Biochemist: The target is flagellar FliJ from Gallaecimonas: MSKALGLVLDQRKKAEDQALGQLAQARQALAALQNKINTLQKYRNDYLREMQHKAGQGLTAVNMVHYQNFVARLDSGLADLNSQMTQHQQAVAAREQGWRQAHQDTKAIDLLLERKANEAALAGQRREQRELDDLVNRRFGTPIA

The starting design is a 74-residue minibinder: SESSAAFAKRLFDFVKRVQEVVYEPGITAEAGKEKLLALLREEIEKGMSPDKREAFEFVIQLAIEQLEAAAASD

Folding the sequences together gives this model.
Amino acid sequence: MSKALGLVLDQRKKAEDQALGQLAQARQALAALQNKINTLQKYRNDYLREMQHKAGQGLTAVNMVHYQNFVARLDSGLADLNSQMTQHQQAVAAREQGWRQAHQDTKAIDLLLERKANEAALAGQRREQRELDDLVNRRFGTPIA
Amino acid sequence: SESSAAFAKRLFDFVKRVQEVVYEPGITAEAGKEKLLALLREEIEKGMSPDKREAFEFVIQLAIEQLEAAAASD
């Protein structure tokens, strides 16, 4: 039924839109984490540069240990953020697959509707031809040999 | 606005103040956390861009984790 296929198409388009929205959210989360990591790496490097400058001016052994301990903790924190990247990358991949499937499902219904429209057009052409043939026969009759 | 060298010095000085709280004799995790959050608020009130604020917040997060780890080890 063409009404039934129209309802299925509407349902599939809604599912596709939802999948696209979920994909966009996952991509935004991944980009935000990458930007956070890039920003913190930049400032980690700024901190190291300043520490090396201070070391050139002379530091106590206690201060040097404290600075080295902080850099180690900073690097450990950045490593934890980088390990979270894998989870975000997996979420994006899952949402891409979900959107790809929903898109294919919508496309399948579009093709069915196109096929039914073509069948209806052909049926209409055959009906119109029969009506024209009937009109010609009534007006002019069949020639008698 | 704030040069890369000026900010590096500001960040270095902030980390120094944070480490002074973490290594304060007899500091509890709760008292240290309150002092660390107060340091962060003080720097935010001076004004900073969102990316620089994010760096200062990350320093505080690491320091709080350090205090909590020390408390957990009894």
């Amino acid at each position: 039924m063409s009404k039934a296929l129209g309802l299925v198409l509407d349902q599939r388009k809604k599912a596709e839109d939802q999948a696209l929205g979920q994909l966009a959210q996952a991509r935004q989360a991944l980009a935000a984490l990458q930007n956070k990591i890039n920003t913190l790496q930049k400032y980690r490097n700024d901190y190291l540069r300043e520490m090396q400058h201070k070391a050139g001016q002379g530091l106590t052994a206690v201060n040097m240990v404290h600075y080295q301990n902080f850099v180690a903790r900073l690097d450990s924190g950045l490593a934890d953020l980088n390990s979270q990247m894998t989870q975000h990358q997996q979420a994006v991949a899952a949402r891409e697959q979900g959107w790809r499937q929903a898109h294919q499902d919508t496309k399948a219904i579009d093709l069915l509707l196109e096929r039914k429209a073509n069948e209806a057009a052909l049926a209409g052409q055959r009906r119109e031809q029969r009506e024209l043939d009937d009109l010609v026969n009534r007006r002019f009759g069949t020639p008698i040999a | 606005s704030e040069s890369s060298a000026a900010f590096a010095k500001r960040l270095f000085d902030f980390v120094k103040r944070v480490q002074e709280v973490v290594y304060e004799p007899g500091i509890t995790a709760e008292a240290g956390k309150e002092k660390l959050l107060a340091l962060l608020r003080e720097e935010i009130e001076k004004g900073m861009s969102p990316d620089k604020r994010e760096a200062f917040e990350f320093v505080i997060q690491l320091a709080i984790e350090q205090l909590e780890a020390a408390a957990a080890s009894d």

How does it sit?

Structural biologist: Its first and third helices lie against a helical face of FliJ that includes target Y43, Y47, F70 and L74. Every structure and outcome here is computed, with nothing measured in a lab. Each round builds on the best design so far, the reference.

Biochemist: Does E54→N do anything to binding at all?

Structural biologist: Yes, it is predicted to weaken it. In helix 3, E54 rests against target K36. The shorter asparagine finds no steady partner, and binder K52 loses target Y43.

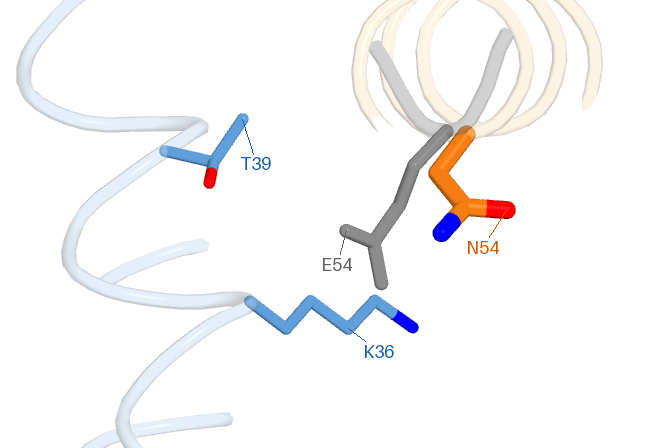
E54→N near target K36 and T39, with the old side chain gray, the new one orange and target residues blue. In every panel, a dashed line is a polar contact in that particular model; the text follows the consensus of the predictions, so the two can differ.

Biochemist: Which binds more tightly, F12→L or the reference?

Structural biologist: The reference, by a wide predicted margin. In helix 1, F12 nestles among target Y47, E50, M51, K54 and Y67. With leucine, the binder cannot be placed reliably, suggesting that this site needs the broad aromatic ring.

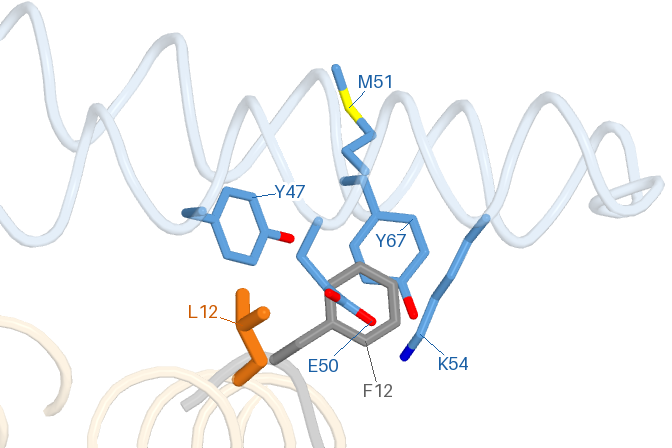
F12→L with target Y47, E50, M51, K54 and Y67.

Biochemist: Is A55→G + L62→H beneficial, detrimental or neutral?

Structural biologist: Severely detrimental in the prediction. These helix 3 residues normally meet target Y43 and L74, respectively, and the variant's placement is uncertain. Glycine may loosen the helix and polar histidine may suit the greasy surface poorly, but their effects cannot be separated.

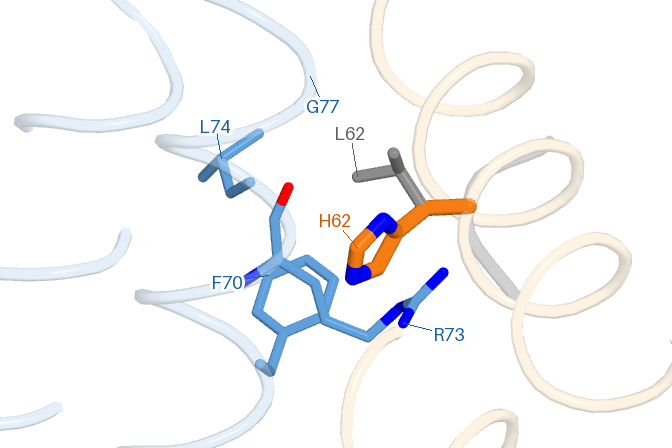
L62→H, laid onto the reference's pose, with target F70, R73, L74 and G77.

Biochemist: Does L62→V + Q66→H make a better binder?

Structural biologist: No, a far worse one is predicted. L62 and Q66 lie against target L74 and R73, respectively, and no convincing arrangement emerges without them. Valine's shorter reach and lower helix preference could matter, though both positions change together.

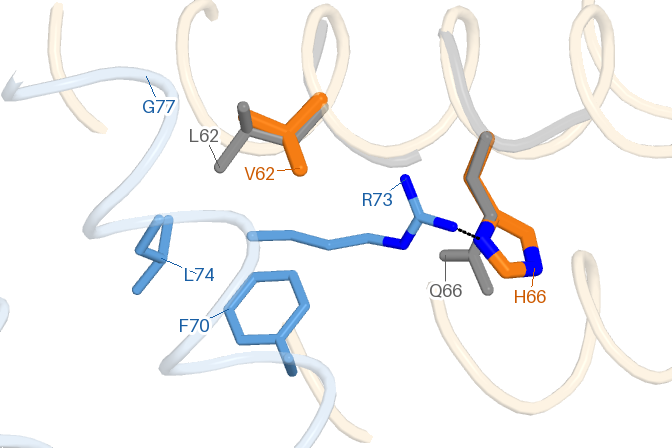
L62→V + Q66→H with target F70, R73, L74 and G77.

Biochemist: Is Y23→W favourable or unfavourable?

Structural biologist: Unfavourable, as modelled. In helix 1, Y23 leans on target H66, which tryptophan only grazes. The larger ring seems to fit less well, even though binder L62 gains contact with target F70.

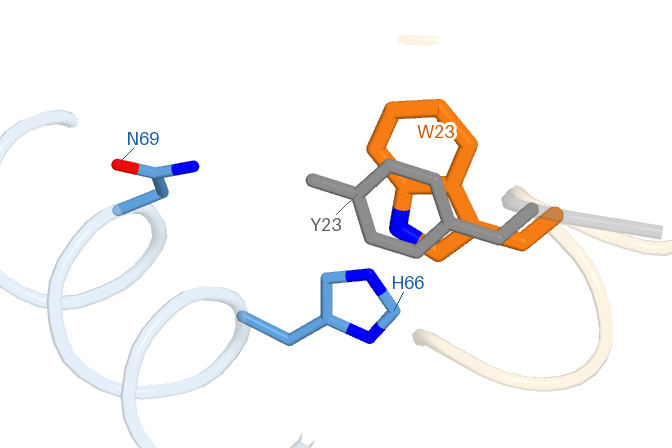
Y23→W beside target H66 and N69.

Biochemist: Does E54→M affect binding at all?

Structural biologist: Yes, it strengthens predicted binding, and this becomes the reference. Methionine keeps target K36 and also reaches target T39 and L40. Its long nonpolar chain probably covers a patch that suits glutamate and asparagine less well. Binder D51 meanwhile gains target T39 and gives up its hydrogen bond to target Y43.

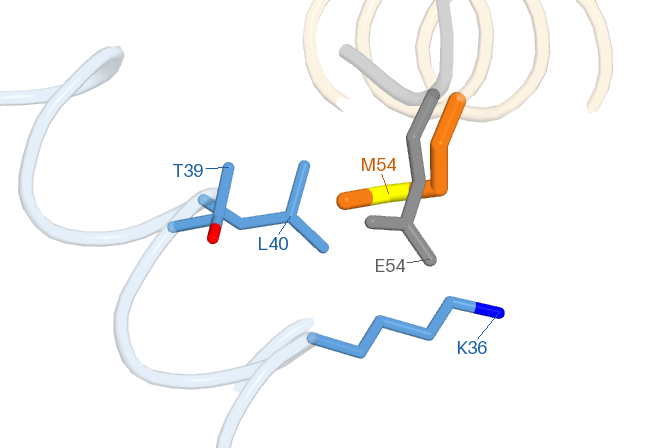
E54→M with target K36, T39 and L40.

Biochemist: Which holds the target more tightly, R17→K or this new reference?

Structural biologist: Neither; the predictions look equivalent. Both side chains lack a steady target partner at this helix 1 position. Binder K9 no longer sits near the like charge of target K54, without evident benefit.

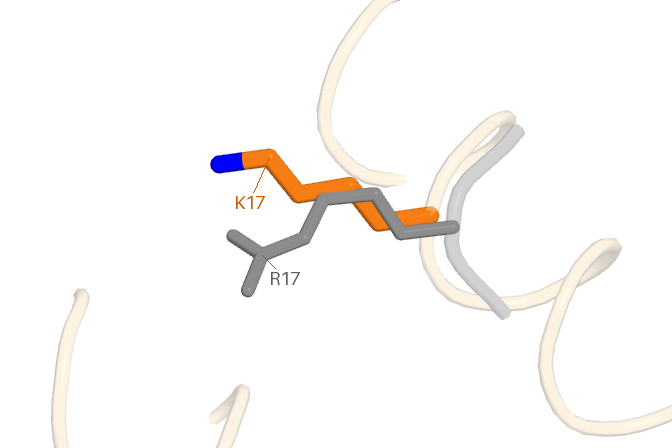
R17→K, with no target residue close enough to draw.

Biochemist: How would you label I60→V?

Structural biologist: Neutral, by prediction. Neither residue engages the target consistently from this spot in helix 3, so trimming a carbon apparently costs little.

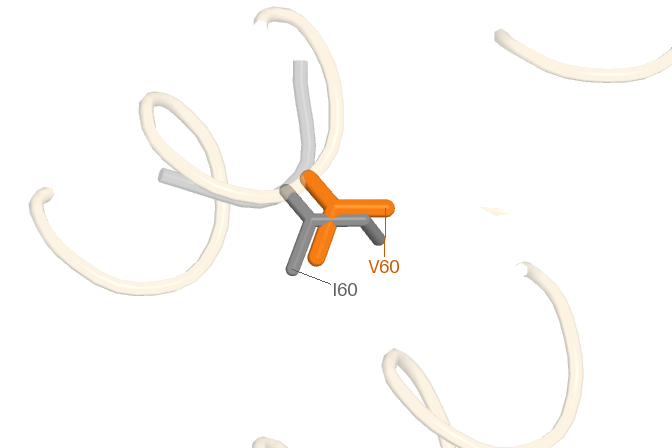
I60→V, with no target residue within drawing range.

Biochemist: Does A69→E improve the binder?

Structural biologist: No, predicted binding is no different. Alanine has no lasting target contact here in helix 3, while glutamate forms a salt bridge with target R73. The cost of taking water away from both charges may offset their attraction.

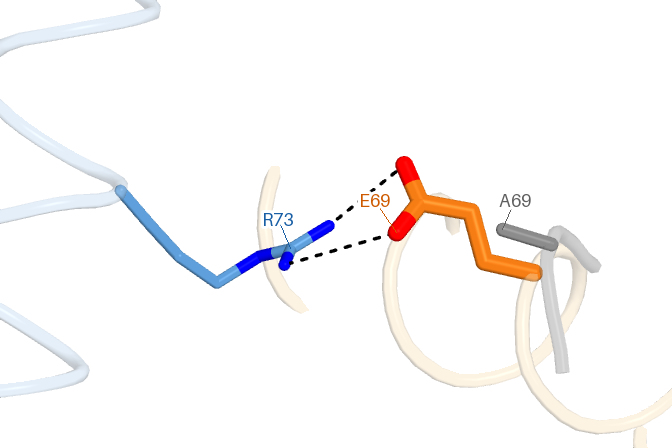
A69→E beside target R73.

Biochemist: Is K52→R favourable or unfavourable?

Structural biologist: Neither; it is computed to be neutral. Both long, positive side chains rest on target Y43 from helix 3, apparently doing the same job.

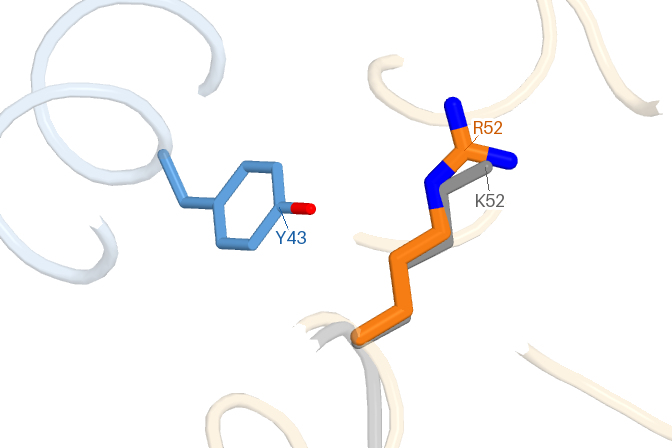
K52→R beside target Y43.

Biochemist: Does F56→M + Q66→H change binding?

Structural biologist: Yes, it is predicted to strengthen it, and both replacements join M54 in the reference. Position 56 in helix 3 has no steady target contact before or after. Q66 presses against target R73 and hydrogen-bonds to it, whereas histidine only brushes it. In helix 1, binder Q19 gains a hydrogen bond to that arginine and contact with target F70, while binder K9 leaves the vicinity of target K54 and meets target E50.

The gain may therefore come from helix 1 settling differently, though neither replacement can take sole credit. Since H66 is tolerated here, valine looks the likelier problem in L62→V + Q66→H.

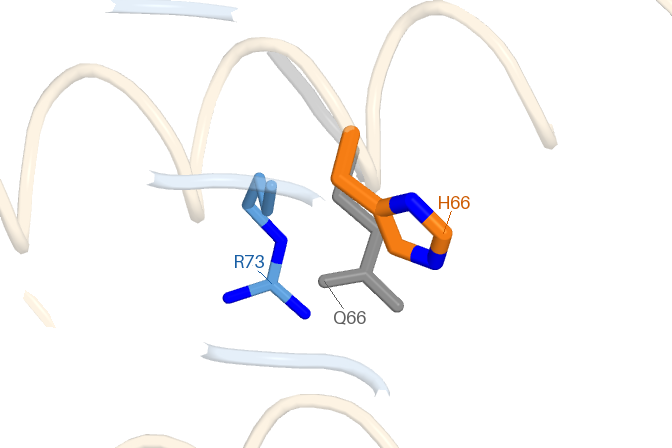
Q66→H beside target R73.

Biochemist: Compare K9→R + Y23→F with that reference: which binds more tightly?

Structural biologist: Neither, as modelled. Arginine keeps lysine's contact with target E50. Phenylalanine loses tyrosine's hydrogen bond to target N69 but lies against target V65, H66 and N69. Binder Q19 picks up a hydrogen bond to target N69, perhaps compensating, while binder L62 loses target R73.

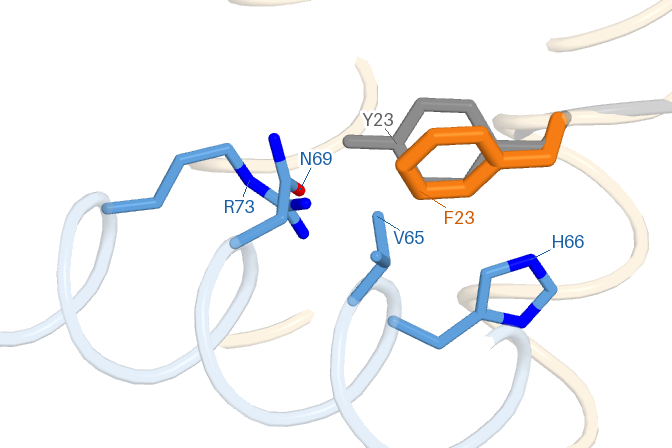
Y23→F with target V65, H66, N69 and R73.

Biochemist: Beneficial, detrimental or neutral: Q19→W + V22→W?

Structural biologist: Detrimental, the prediction says. Q19 touches target H66 and F70, and hydrogen-bonds to target R73 and the backbone of target H66. W19 lies against target H66 and Y67 without those bonds. Further along helix 1, V22 skims target R73, W22 has no steady partner, and Y23 loses its bond to target N69. Lost polar contacts plausibly matter, but neither replacement is isolated.

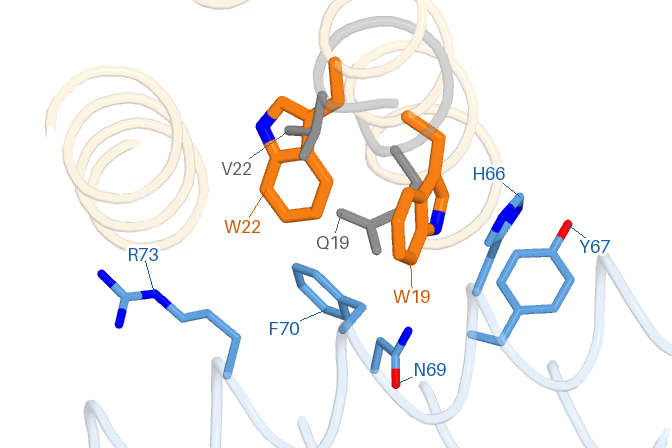
Q19→W + V22→W with target H66, Y67, N69, F70 and R73.

Biochemist: Does D51→E make it a better binder?

Structural biologist: No, it is expected to bind about equally. Aspartate in helix 3 sits against target T39, while the longer glutamate keeps the charge and only lightly touches target T39 and Y43.

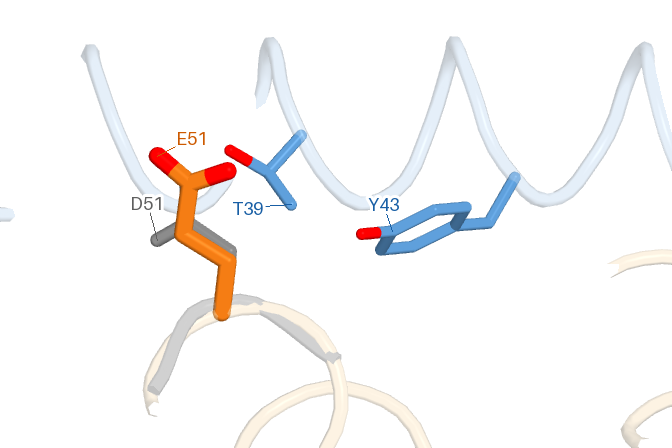
D51→E near target T39 and Y43.

Biochemist: Is L62→D favourable or unfavourable?

Structural biologist: Strongly unfavourable in the prediction. Leucine lies against target R73 and L74, and aspartate leaves no dependable binding arrangement. Despite the nearby arginine, a short, charged side chain probably cannot replace that nonpolar packing, which fits the variants carrying histidine or valine here.

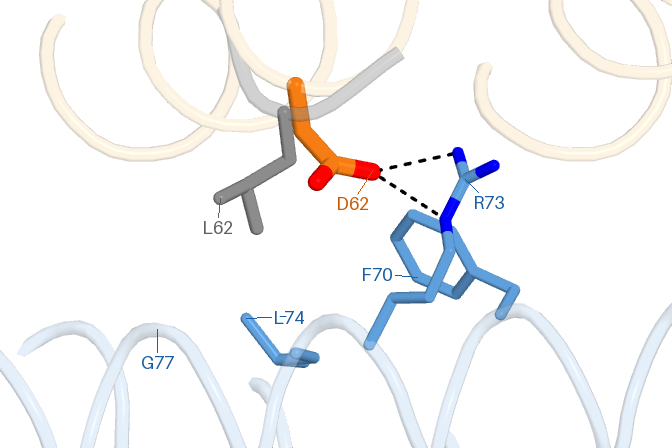
L62→D with target F70, R73, L74 and G77.

Biochemist: Does L11→F do anything to binding?

Structural biologist: Not really; it is predicted to be neutral. Leucine in helix 1 grazes target Y43 and Y47, whereas phenylalanine settles against both and target F70. However, binder K9 loses target E50 and binder K52 loses target Y43, possibly cancelling the gain.

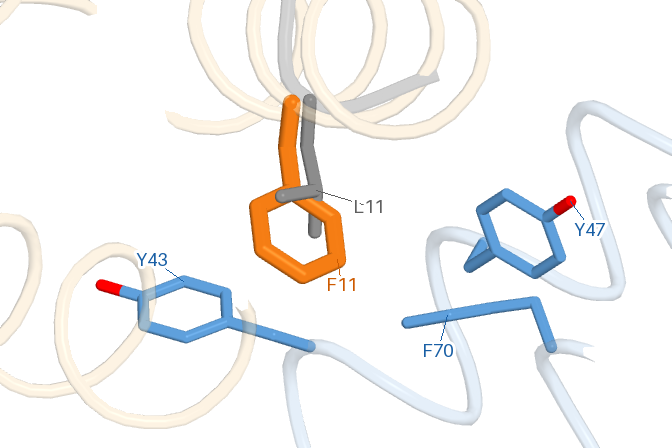
L11→F with target Y43, Y47 and F70.

Biochemist: Which is tighter, A63→E or the reference?

Structural biologist: They look equivalent in the prediction. Alanine in helix 3 scarcely reaches target R73; glutamate forms a salt bridge with it and meets target F70. But binder Q19 loses its packing against target H66 and F70 and its backbone hydrogen bond, so this may be an even trade.

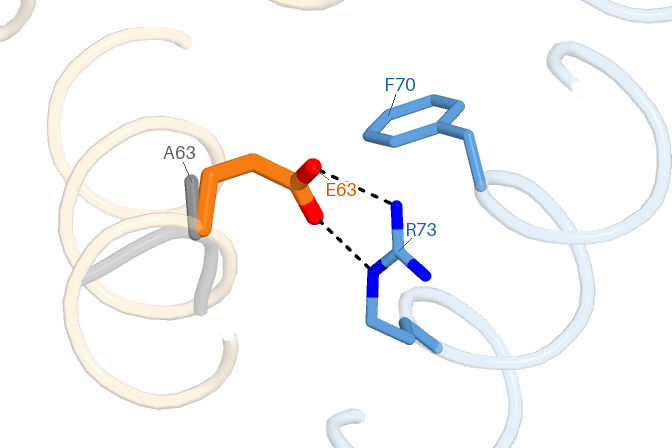
A63→E with target F70 and R73.

Biochemist: Which label fits K52→R on the current reference?

Structural biologist: Neutral again, as computed. Arginine preserves the contact with target Y43, and binder K9 loses target E50 at no apparent cost.

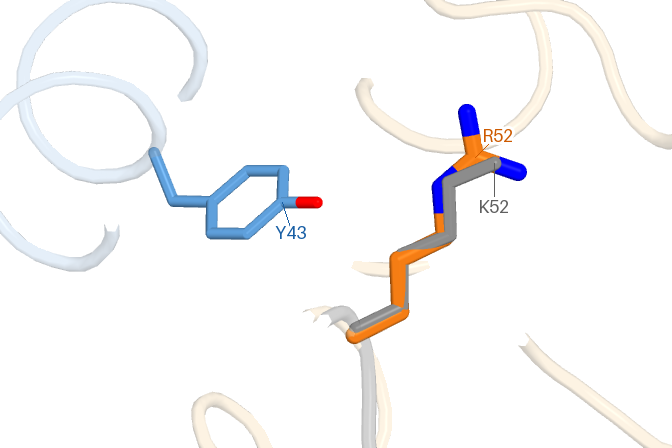
K52→R next to target Y43.

Biochemist: Which design comes out best overall?

Structural biologist: The one carrying E54→M + F56→M + Q66→H. It is predicted to bind far better than the start, with a confidently modelled interface.

Its sequence is: SESSAAFAKRLFDFVKRVQEVVYEPGITAEAGKEKLLALLREEIEKGMSPDKRMAMEFVIQLAIEHLEAAAASD

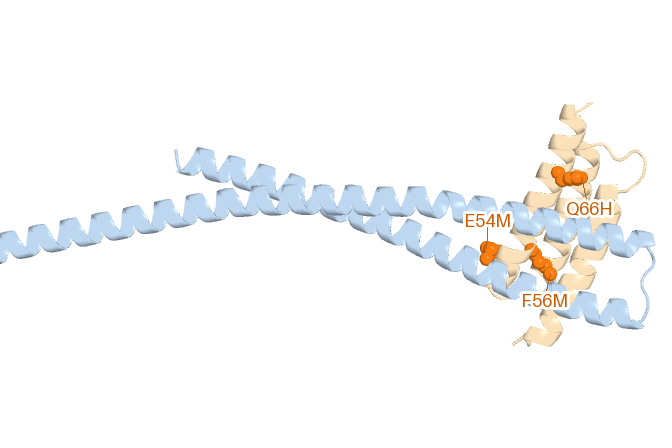
The final complex, with the target pale blue, the binder pale orange and side chains that differ from the start as orange spheres.

Biochemist: So what does this target want from a binder?

Structural biologist: The predictions favour well-fitted nonpolar side chains: an aromatic F12 among target Y47, M51 and Y67, leucine at 62 against target L74, and methionine at 54 reaching target K36, T39 and L40. Binder F7, V15, F58 and V59 extend that surface, though no round tests them. They also favour M56 and H66 together, with polar Q19 hydrogen-bonding to target H66 and R73, and a tyrosine-sized ring at 23.

They argue against shrinking F12, putting short or polar residues at 62, asparagine at 54, and tryptophan at 23 or at 19 and 22 together. Extra salt bridges to target R73 and conservative swaps away from the interface bring no predicted gain.